# Shaping a nanobody to the surface of PemK

How do you cover exposed hydrophobic side chains when polar loops and charges lie right beside them? Burying the former releases water, but any polar group buried along the way needs a new partner. That is the problem at this site on the growth inhibitor PemK from Faecalitalea cylindroides, and the binder here is a 121-residue nanobody.

Target sequence: MIQTSTIITIIHSRRHREMVRYGDVHWCSLPTYNDFILDKNRPCLIISNDFQNQGSSTVQVCPLTTSMKRMDLPCHVHTHCGVVRTEQILTIDKDTVGRRMGALSDAELRQVKTSLMVQLGIL

Starting nanobody: QVQLVESGGGLVQAGGSLRLSCAASGFTVSTNDMWWYRQAPGKEREWVAAIMSGGGTTWYADSVKGRFTISRDNAKNTVYLQMNSLKPEDTAVYYCNVGIRVGGRQVGDYWGQGTQVTVSA

This is the structural model for those sequences.
Amino acid sequence: MIQTSTIITIIHSRRHREMVRYGDVHWCSLPTYNDFILDKNRPCLIISNDFQNQGSSTVQVCPLTTSMKRMDLPCHVHTHCGVVRTEQILTIDKDTVGRRMGALSDAELRQVKTSLMVQLGIL
Amino acid sequence: QVQLVESGGGLVQAGGSLRLSCAASGFTVSTNDMWWYRQAPGKEREWVAAIMSGGGTTWYADSVKGRFTISRDNAKNTVYLQMNSLKPEDTAVYYCNVGIRVGGRQVGDYWGQGTQVTVSA
């Protein structure tokens, strides 16, 4: 027998799934590659297209960091939301995508697209 | 028992300043990510600022960058939001938030009662 509070908790967990769109920045709970960090919330740019974003259980993201004025690499795109690290392309479960932080401008997204193409050897 | 108590809200003229406090109990602010949110009448609650555990990296919504500063005082187990150059658009109820995690899983999502900030033109 599931009590009302249990049902609300289950529904609440599923309602945390955010609408996910290309070019939006969300808080995401990322897996770490270091055994010393078990869980880390970071802003992440959604770089997968909206057909995948709507139709799949996974999305591709690039994490953001704070401004890195001393290190200006082509794979680091400076935006008003932070510095997008296009060398870190991650596939993550949509259920780990949290609340929306903001969105990049069209101009910023063009810079990210160029950086990704360079990073992937397309350009 | 996790508890968050916001204070420091009030009425202020545009261009003025306020400092909000979030007194935390039942957990340690330095080892948890902490957020400020706000909700204006008729609008959805929106994220304002975050301070991350450990090194204390801070993040800000675009609408408040350069005007608001999140900080914490570990000895008082308190998180602050310093709000400068306030605009009428900043009028909202401000909430402190923590998501408590154990073994990488969120086991609790806690909010304070909120504190009203009203910025007059």
């Amino acid at each position: 027998m599931i009590q009302t509070s249990t049902i609300i908790t289950i529904i609440h967990s599923r309602r945390h799934r955010e609408m996910v769109r290309y070019g939006d920045v969300h808080w995401c709970s990322l897996p770490t590659y270091n055994d010393f960090i078990l869980d880390k919330n970071r802003p992440c740019l959604i770089i997968s297209n909206d057909f995948q974003n709507q139709g799949s259980s996974t999305v591709q993201v690039c994490p953001l960091t704070t401004s890195m004025k001393r290190m200006d690499l082509p794979c680091h795109v400076h935006t008003h939301c932070g510095v997008v690290r296009t060398e870190q392309i991650l596939t993550i479960d949509k259920d780990t995508v949290g609340r929306r932080m903001g969105a990049l401008s069209d101009a910023e997204l063009r810079q990210v697209k160029t950086s990704l193409m360079v990073q992937l050897g397309i350009l | 028992q996790v508890q968050l108590v916001e204070s420091g809200g009030g009425l202020v003229q545009a261009g003025g300043s306020l400092r909000l406090s979030c007194a935390a109990s039942g957990f340690t602010v330095s080892t948890n990510d902490m957020w400020w949110y706000r909700q204006a009448p008729g609008k959805e609650r929106e994220w304002v600022a975050a301070i991350m555990s450990g090194g204390g990296t801070t993040w800000y919504a675009d609408s408040v960058k350069g005007r608001f500063t999140i900080s914490r005082d570990n000895a008082k187990n308190t998180v602050y939001l310093q709000m400068n150059s306030l605009k009428p658009e900043d009028t909202a109820v401000y909430y402190c938030n923590v998501g408590i995690r154990v073994g990488g899983r969120q086991v609790g999502d806690y909010w304070g009662q909120g504190t009203q900030v009203t910025v007059s033109a």

None of these binders has been made or tested, so the structures and binding effects are all predictions. Numbering is sequential along each chain rather than following an antibody scheme. Target residues are labelled as the target's or PemK's, and all others are the nanobody's.

At the start, W47, A50, M52 and W59 gather around PemK's W27. D33 hydrogen-bonds to the target's N41, and D109 forms a salt bridge with its R99. Each step mutates the baseline, meaning the best design so far.

## CDR2 and the start of CDR3

Step 1 is T58→S, and its predicted effect on binding is about neutral. This CDR2 residue only grazes the target's T66 with or without its methyl group, so there seems little to lose, although the pose shifts. The baseline keeps threonine.

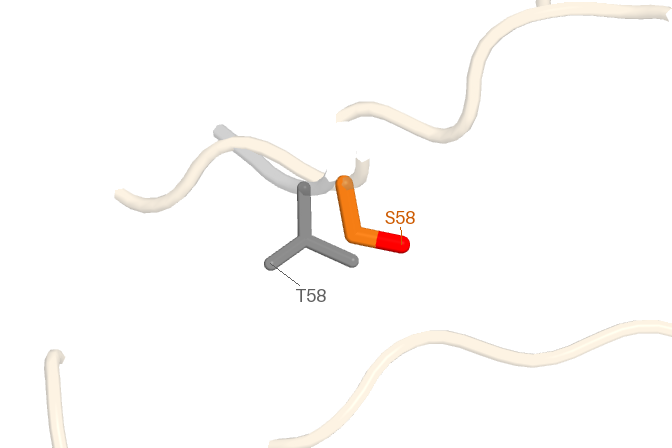
T58→S, with no target residue near enough to draw; close-ups show the old side chain in gray, the new in orange and target residues in blue. Dashes in these pictures mark polar contacts in a single prediction; a bond that most other predictions lack is treated as absent in the text.

For step 2, consider R101→Y in CDR3, which improves predicted binding greatly. Arginine only brushes PemK's S29 and N41, whereas tyrosine rests against the first and hydrogen-bonds to the second. A rigid ring with a polar tip plausibly suits this shallow polar patch. As the pose adjusts, D33 gains a hydrogen bond to the target's N41 backbone, and the G104 backbone gains one to its S29. Y101 joins the baseline.

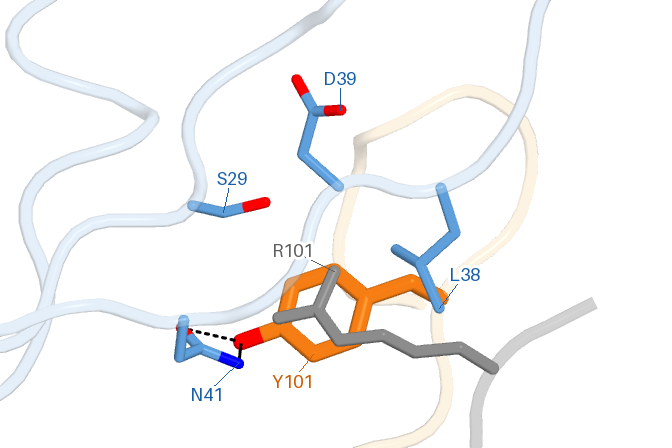
R101→Y beside the target's S29, L38, D39 and N41.

In step 3, the variant with Y101→H and G103→W is predicted to be a far worse binder than the baseline. No reliable pose emerges. Histidine shortens the side chain that reached PemK's N41, and tryptophan adds bulk where glycine had no lasting contact. Either could be responsible, and both are dropped.

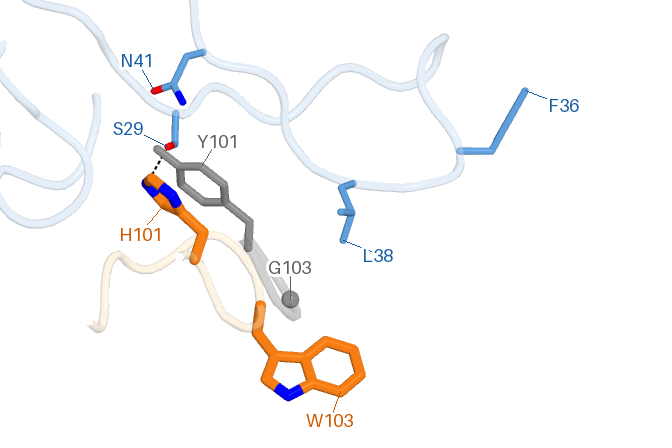
Y101→H and G103→W with the target's S29, F36, L38 and N41.

In step 4, the predicted affinity with W59→H trails the baseline's by a wide margin. This CDR2 tryptophan spreads across PemK's W27, P43, L64, T65 and T66, and with histidine the complex has no convincing pose. The smaller, more polar ring probably cannot cover that patch, so W59 stays.

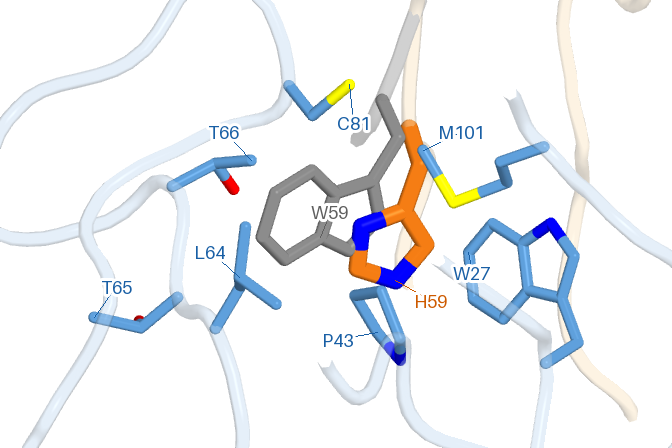
W59→H among the target's W27, P43, L64, T65 and T66.

## The loop tips and nearby charges

Step 5 pairs G54→I with G104→L, which I'd call a heavy loss for predicted binding. L104 keeps the backbone hydrogen bond to PemK's S29 and adds packing against its S29 and P31. I54 loses glycine's faint contact with the target's K40, and the pose moves. The contacts don't explain so large a drop, though replacing glycines can strain loops. Neither mutation is kept.

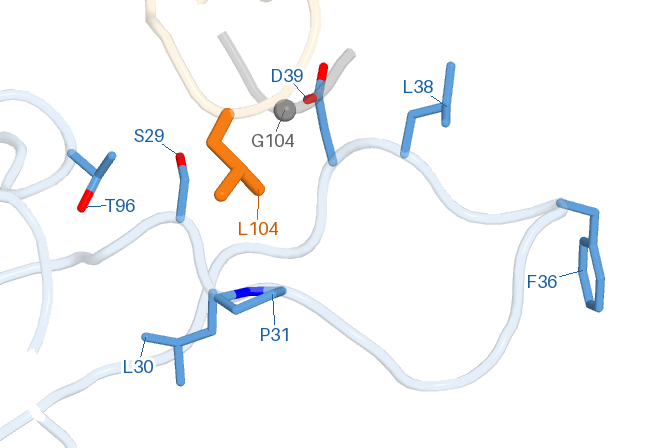
G104→L near the target's S29, L30, P31 and T96.

Step 6 is D109→Q, and the predicted effect is strongly unfavorable. Aspartate in CDR3 pairs with PemK's R99, while the glutamine variant finds no dependable pose. A neutral amide can hydrogen-bond but cannot offset arginine's charge, which likely matters in this baseline. D109 stays.

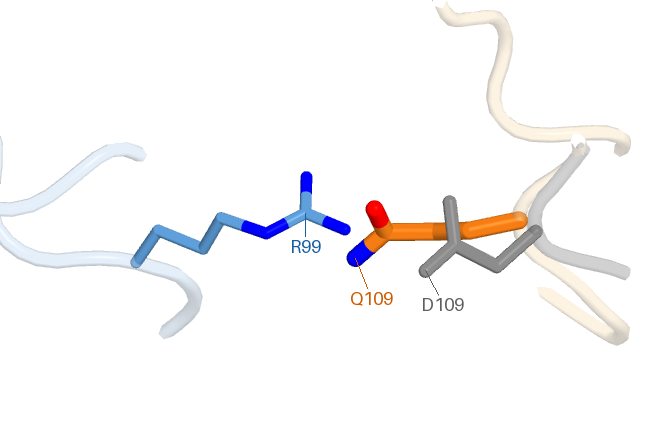
D109→Q beside the target's R99, with the variant laid onto the earlier design's pose.

For step 7, consider T57→D with G104→R, which together plainly improve predicted binding. R104 lies along PemK's S29, L30, P31 and T96, keeping the existing backbone bond and adding hydrogen bonds to the target's T96 and S29 backbone. Arginine offers both a long stem for packing and a polar end. D57 only skims the target's R42 and T66, while the G54 backbone gains a bond to its D39. The credit can't be divided, and both mutations enter the baseline.

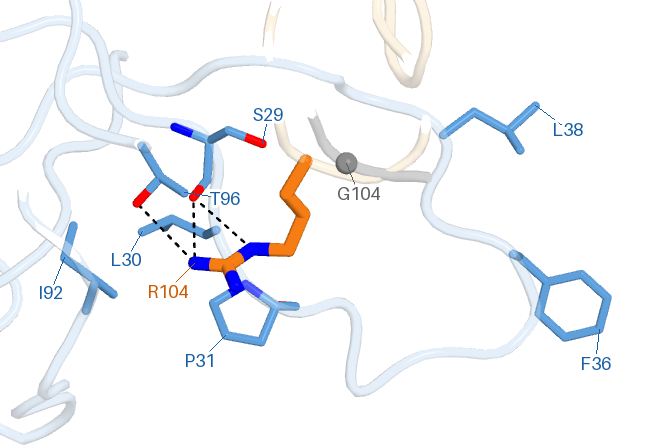
G104→R alongside the target's S29, L30, P31 and T96.

## Around the target's D39, K40 and N41

In step 8, the variant with M52→N and G55→D in CDR2 is modelled as a far worse binder than the baseline. N52 trades methionine's packing on PemK's W27 and D39 for contact with its K40 and a hydrogen bond to its N41 backbone. D55 forms a salt bridge with the target's K40, but the bonds from D33 to its K40 backbone and from G54 to its D39 disappear. The new contacts apparently don't repay those losses, and the pair is dropped.

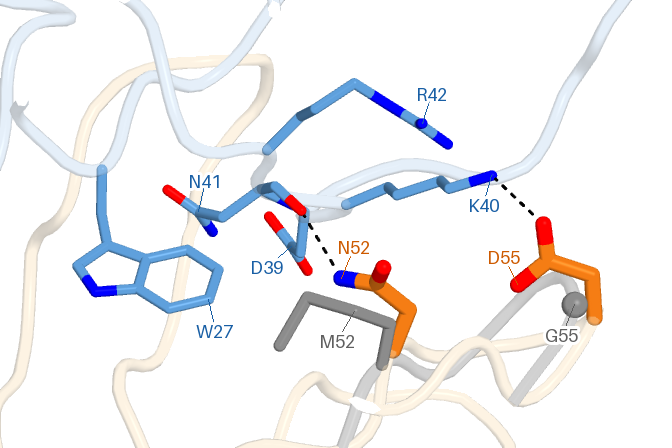
M52→N and G55→D near the target's W27, D39, K40 and N41.

In step 9, the computed affinity with G55→D and Q106→E roughly equals the baseline's. D55 again pairs with PemK's K40, and E106 in CDR3 pairs with its R99. The pose shifts, however, and D33 loses its hold on the target's K40. Exposed salt bridges compete with water and may add little. The baseline stands.

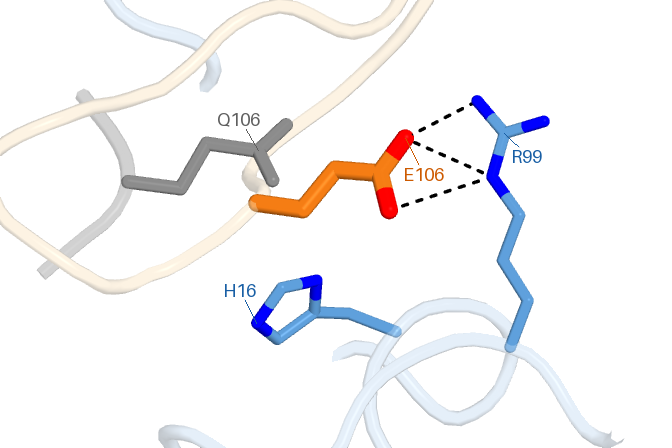
Q106→E with the target's H16 and R99.

Step 10 combines G55→D with G108→A, and I'd call it a clear loss for predicted binding. In the shifted pose, A108 in CDR3 touches PemK's I8 and I10, but D55 has no steady partner, and D33 again lets go of the target's K40. An unpaired charge may contribute to the decline. The pair is set aside.

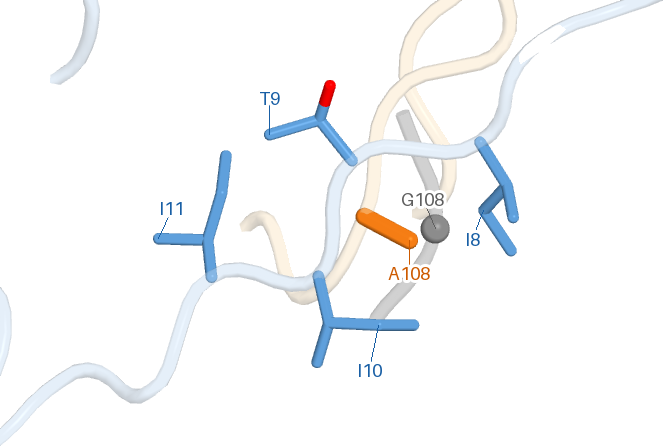
G108→A near the target's I8 and I10, with the old binder laid onto the new pose.

Step 11 is D33→E in CDR1, with a strongly unfavorable predicted effect. Aspartate hydrogen-bonds to the backbone of PemK's K40 and N41, as well as to that asparagine's side chain. Glutamate still bonds to the target's N41 but loses the backbone bonds and remains near its like-charged D39. G54 also loses its bond there. The extra methylene probably misplaces the carboxylate, so D33 stays.

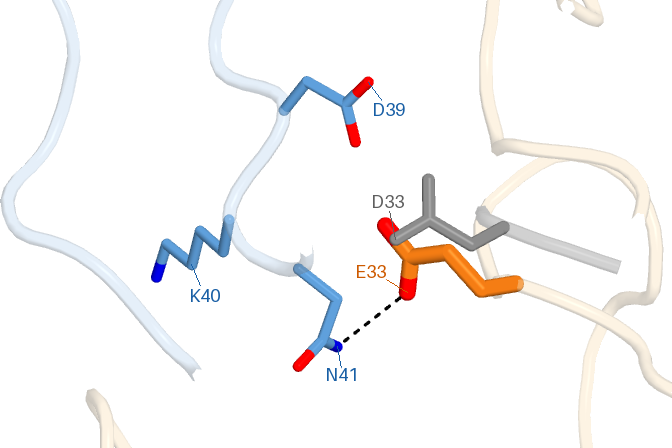
D33→E facing the target's D39, K40 and N41.

For step 12, consider Y101→H alone, which sharply worsens predicted binding. In this baseline, tyrosine leans on PemK's K40 and hydrogen-bonds to its N41. Histidine barely reaches the target's S29 and N41, and D33 loses its contacts with PemK's K40. This mutation would be enough to account for step 3, and it suggests that just any polar ring won't do. Y101 remains.

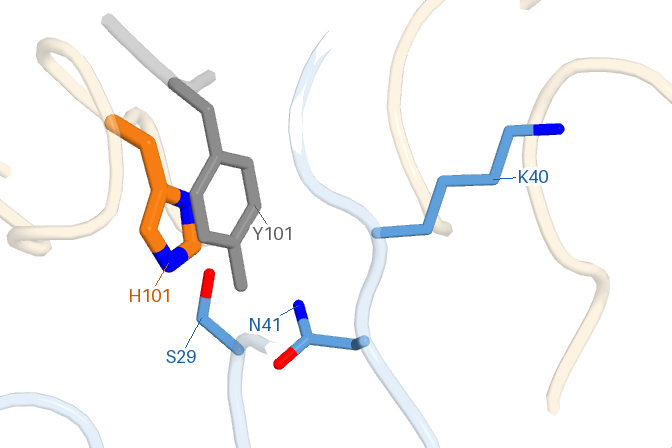
Y101→H near the target's S29, K40 and N41.

In step 13, the variant with M52→N and G108→A is predicted to be a plainly better binder than the baseline. N52 bonds to PemK's N41 backbone and this time retains packing on its W27. As the pose shifts, D33 leaves the like-charged D39 of the target and gains a hydrogen bond to its W27. A108 makes no lasting contact. Both mutations fared badly alongside G55→D, so context seems to matter, but neither is tested alone. Both join the baseline.

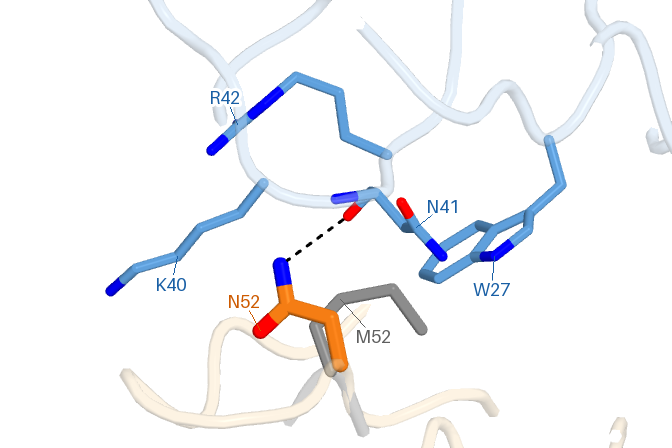
M52→N beside the target's W27, K40, N41 and R42, with the old binder laid onto the new pose.

## The target's W27 and the CDR3 flank

In step 14, the expected affinity with W35→Y and R104→I falls far short of the baseline's, and no trustworthy pose is found. W35 in CDR1 covers PemK's W27, R99 and M101, and tyrosine offers a smaller surface. Isoleucine lacks the reach and polar end that R104 uses along the target's S29 loop. Either could be at fault, and neither is kept.

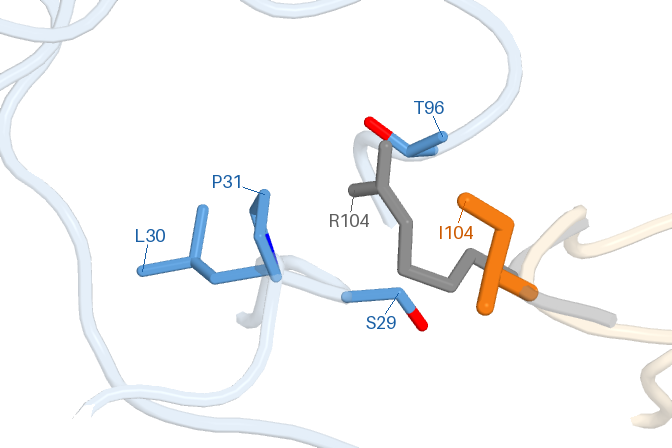
R104→I by the target's S29, L30, P31 and T96.

Step 15 is Y110→F, which I'd call about neutral for predicted binding. Neither ring makes steady contact with PemK from this CDR3 position, so the hydroxyl appears dispensable. The baseline is unchanged.

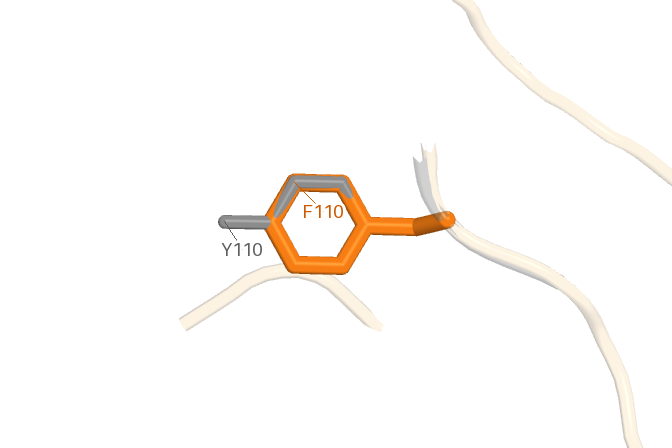
Y110→F, with the old binder laid onto the new pose and no target residue near enough to draw.

Step 16 is A50→Y with Y110→K, and the predicted effect is plainly unfavorable. Y50 in CDR2 keeps alanine's contact with PemK's W27 and adds packing and a hydrogen bond at its N41. But the pose shifts, D33 loses the target's W27, and W35 loses its M101. The larger ring may crowd its neighbors, although K110, which stays off the interface, could also contribute. Both are dropped.

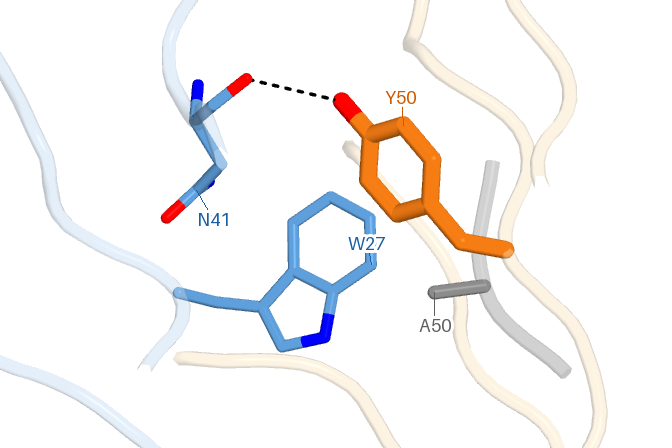
A50→Y against the target's W27 and N41.

For step 17, consider Y101→H with D109→Y, which greatly worsens predicted binding. Both original residues touch PemK only lightly in this baseline. Y109 now packs against the target's R99, but H101 has no steady contact, and R104 loses its hold on the target's S29 and L30. Y101 may therefore help position CDR3, though this pair cannot prove it. Neither mutation is kept.

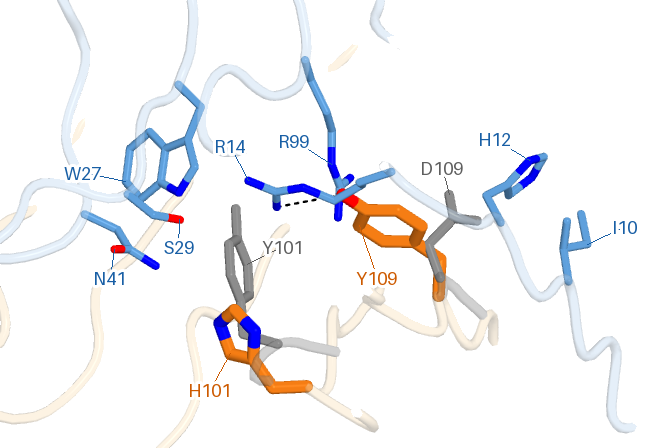
D109→Y and Y101→H with the target's W27, S29, N41 and R99.

In step 18, the R105→S variant is predicted to be a far worse binder than the baseline. This CDR3 arginine forms salt bridges with PemK's D93 and D95 and lies against its D95 and T96. Serine is short and neutral, and only brushes the target's R14 and D95. R104 also loses the target's S29 and L30, suggesting that R105 anchors the loop. Arginine stays.

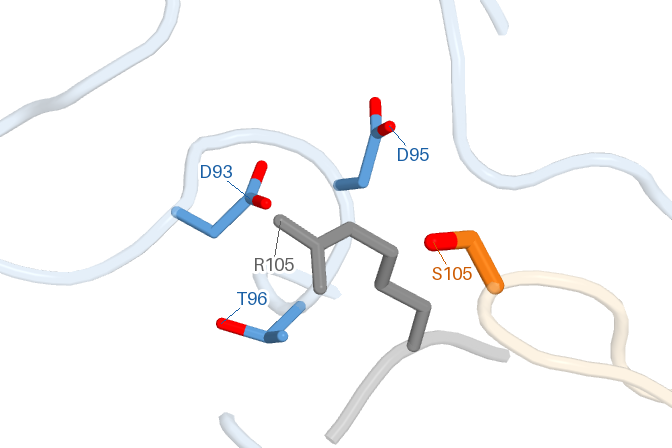
R105→S opposite the target's D93, D95 and T96.

## What this surface asks of a binder

The best design comes from step 13 and carries M52→N, T57→D, R101→Y, G104→R and G108→A. It has a confidently modelled interface and is predicted to bind far better than the starting nanobody.

Final sequence: QVQLVESGGGLVQAGGSLRLSCAASGFTVSTNDMWWYRQAPGKEREWVAAINSGGGDTWYADSVKGRFTISRDNAKNTVYLQMNSLKPEDTAVYYCNVGIYVGRRQVADYWGQGTQVTVSA

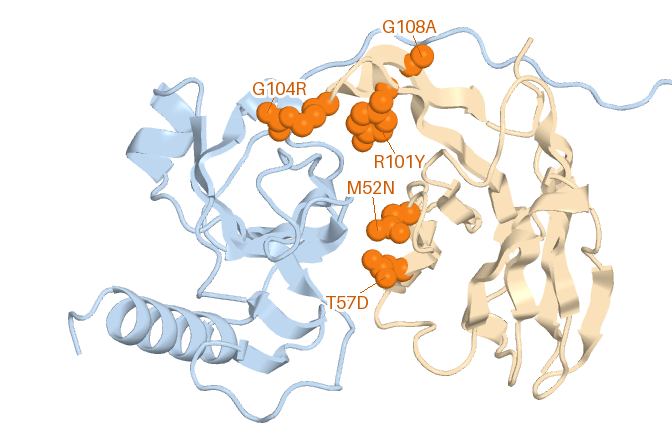
The whole final complex, with the target pale blue, the binder pale orange and side chains that differ from the start as orange spheres.

The predictions favor broad aromatic cover around PemK's W27, especially from W59, with W35 and a small A50 alongside. At the target's N41 they favor short, well-placed polar groups: aspartate at 33 and, in combination with A108, asparagine at 52. Position 101 prefers tyrosine to arginine or histidine, even though its direct contacts end up slight.

On the CDR3 flank, the models favor arginine at 105 for PemK's D93 and D95. The best design also has R104 along the target's S29 loop and D57 paired with its R42. Aspartate is the safer choice at 109, although its early salt bridge fades. Conservative swaps at 58 and 110 make little difference.

The predictions argue against shrinking W59 or R105 and against lengthening D33. No variant with an acid at 55 or a branched hydrophobe at 104 improves on its baseline, though these always come with another mutation. Above all, avoid gaining a new contact at the cost of those that neighboring residues already make.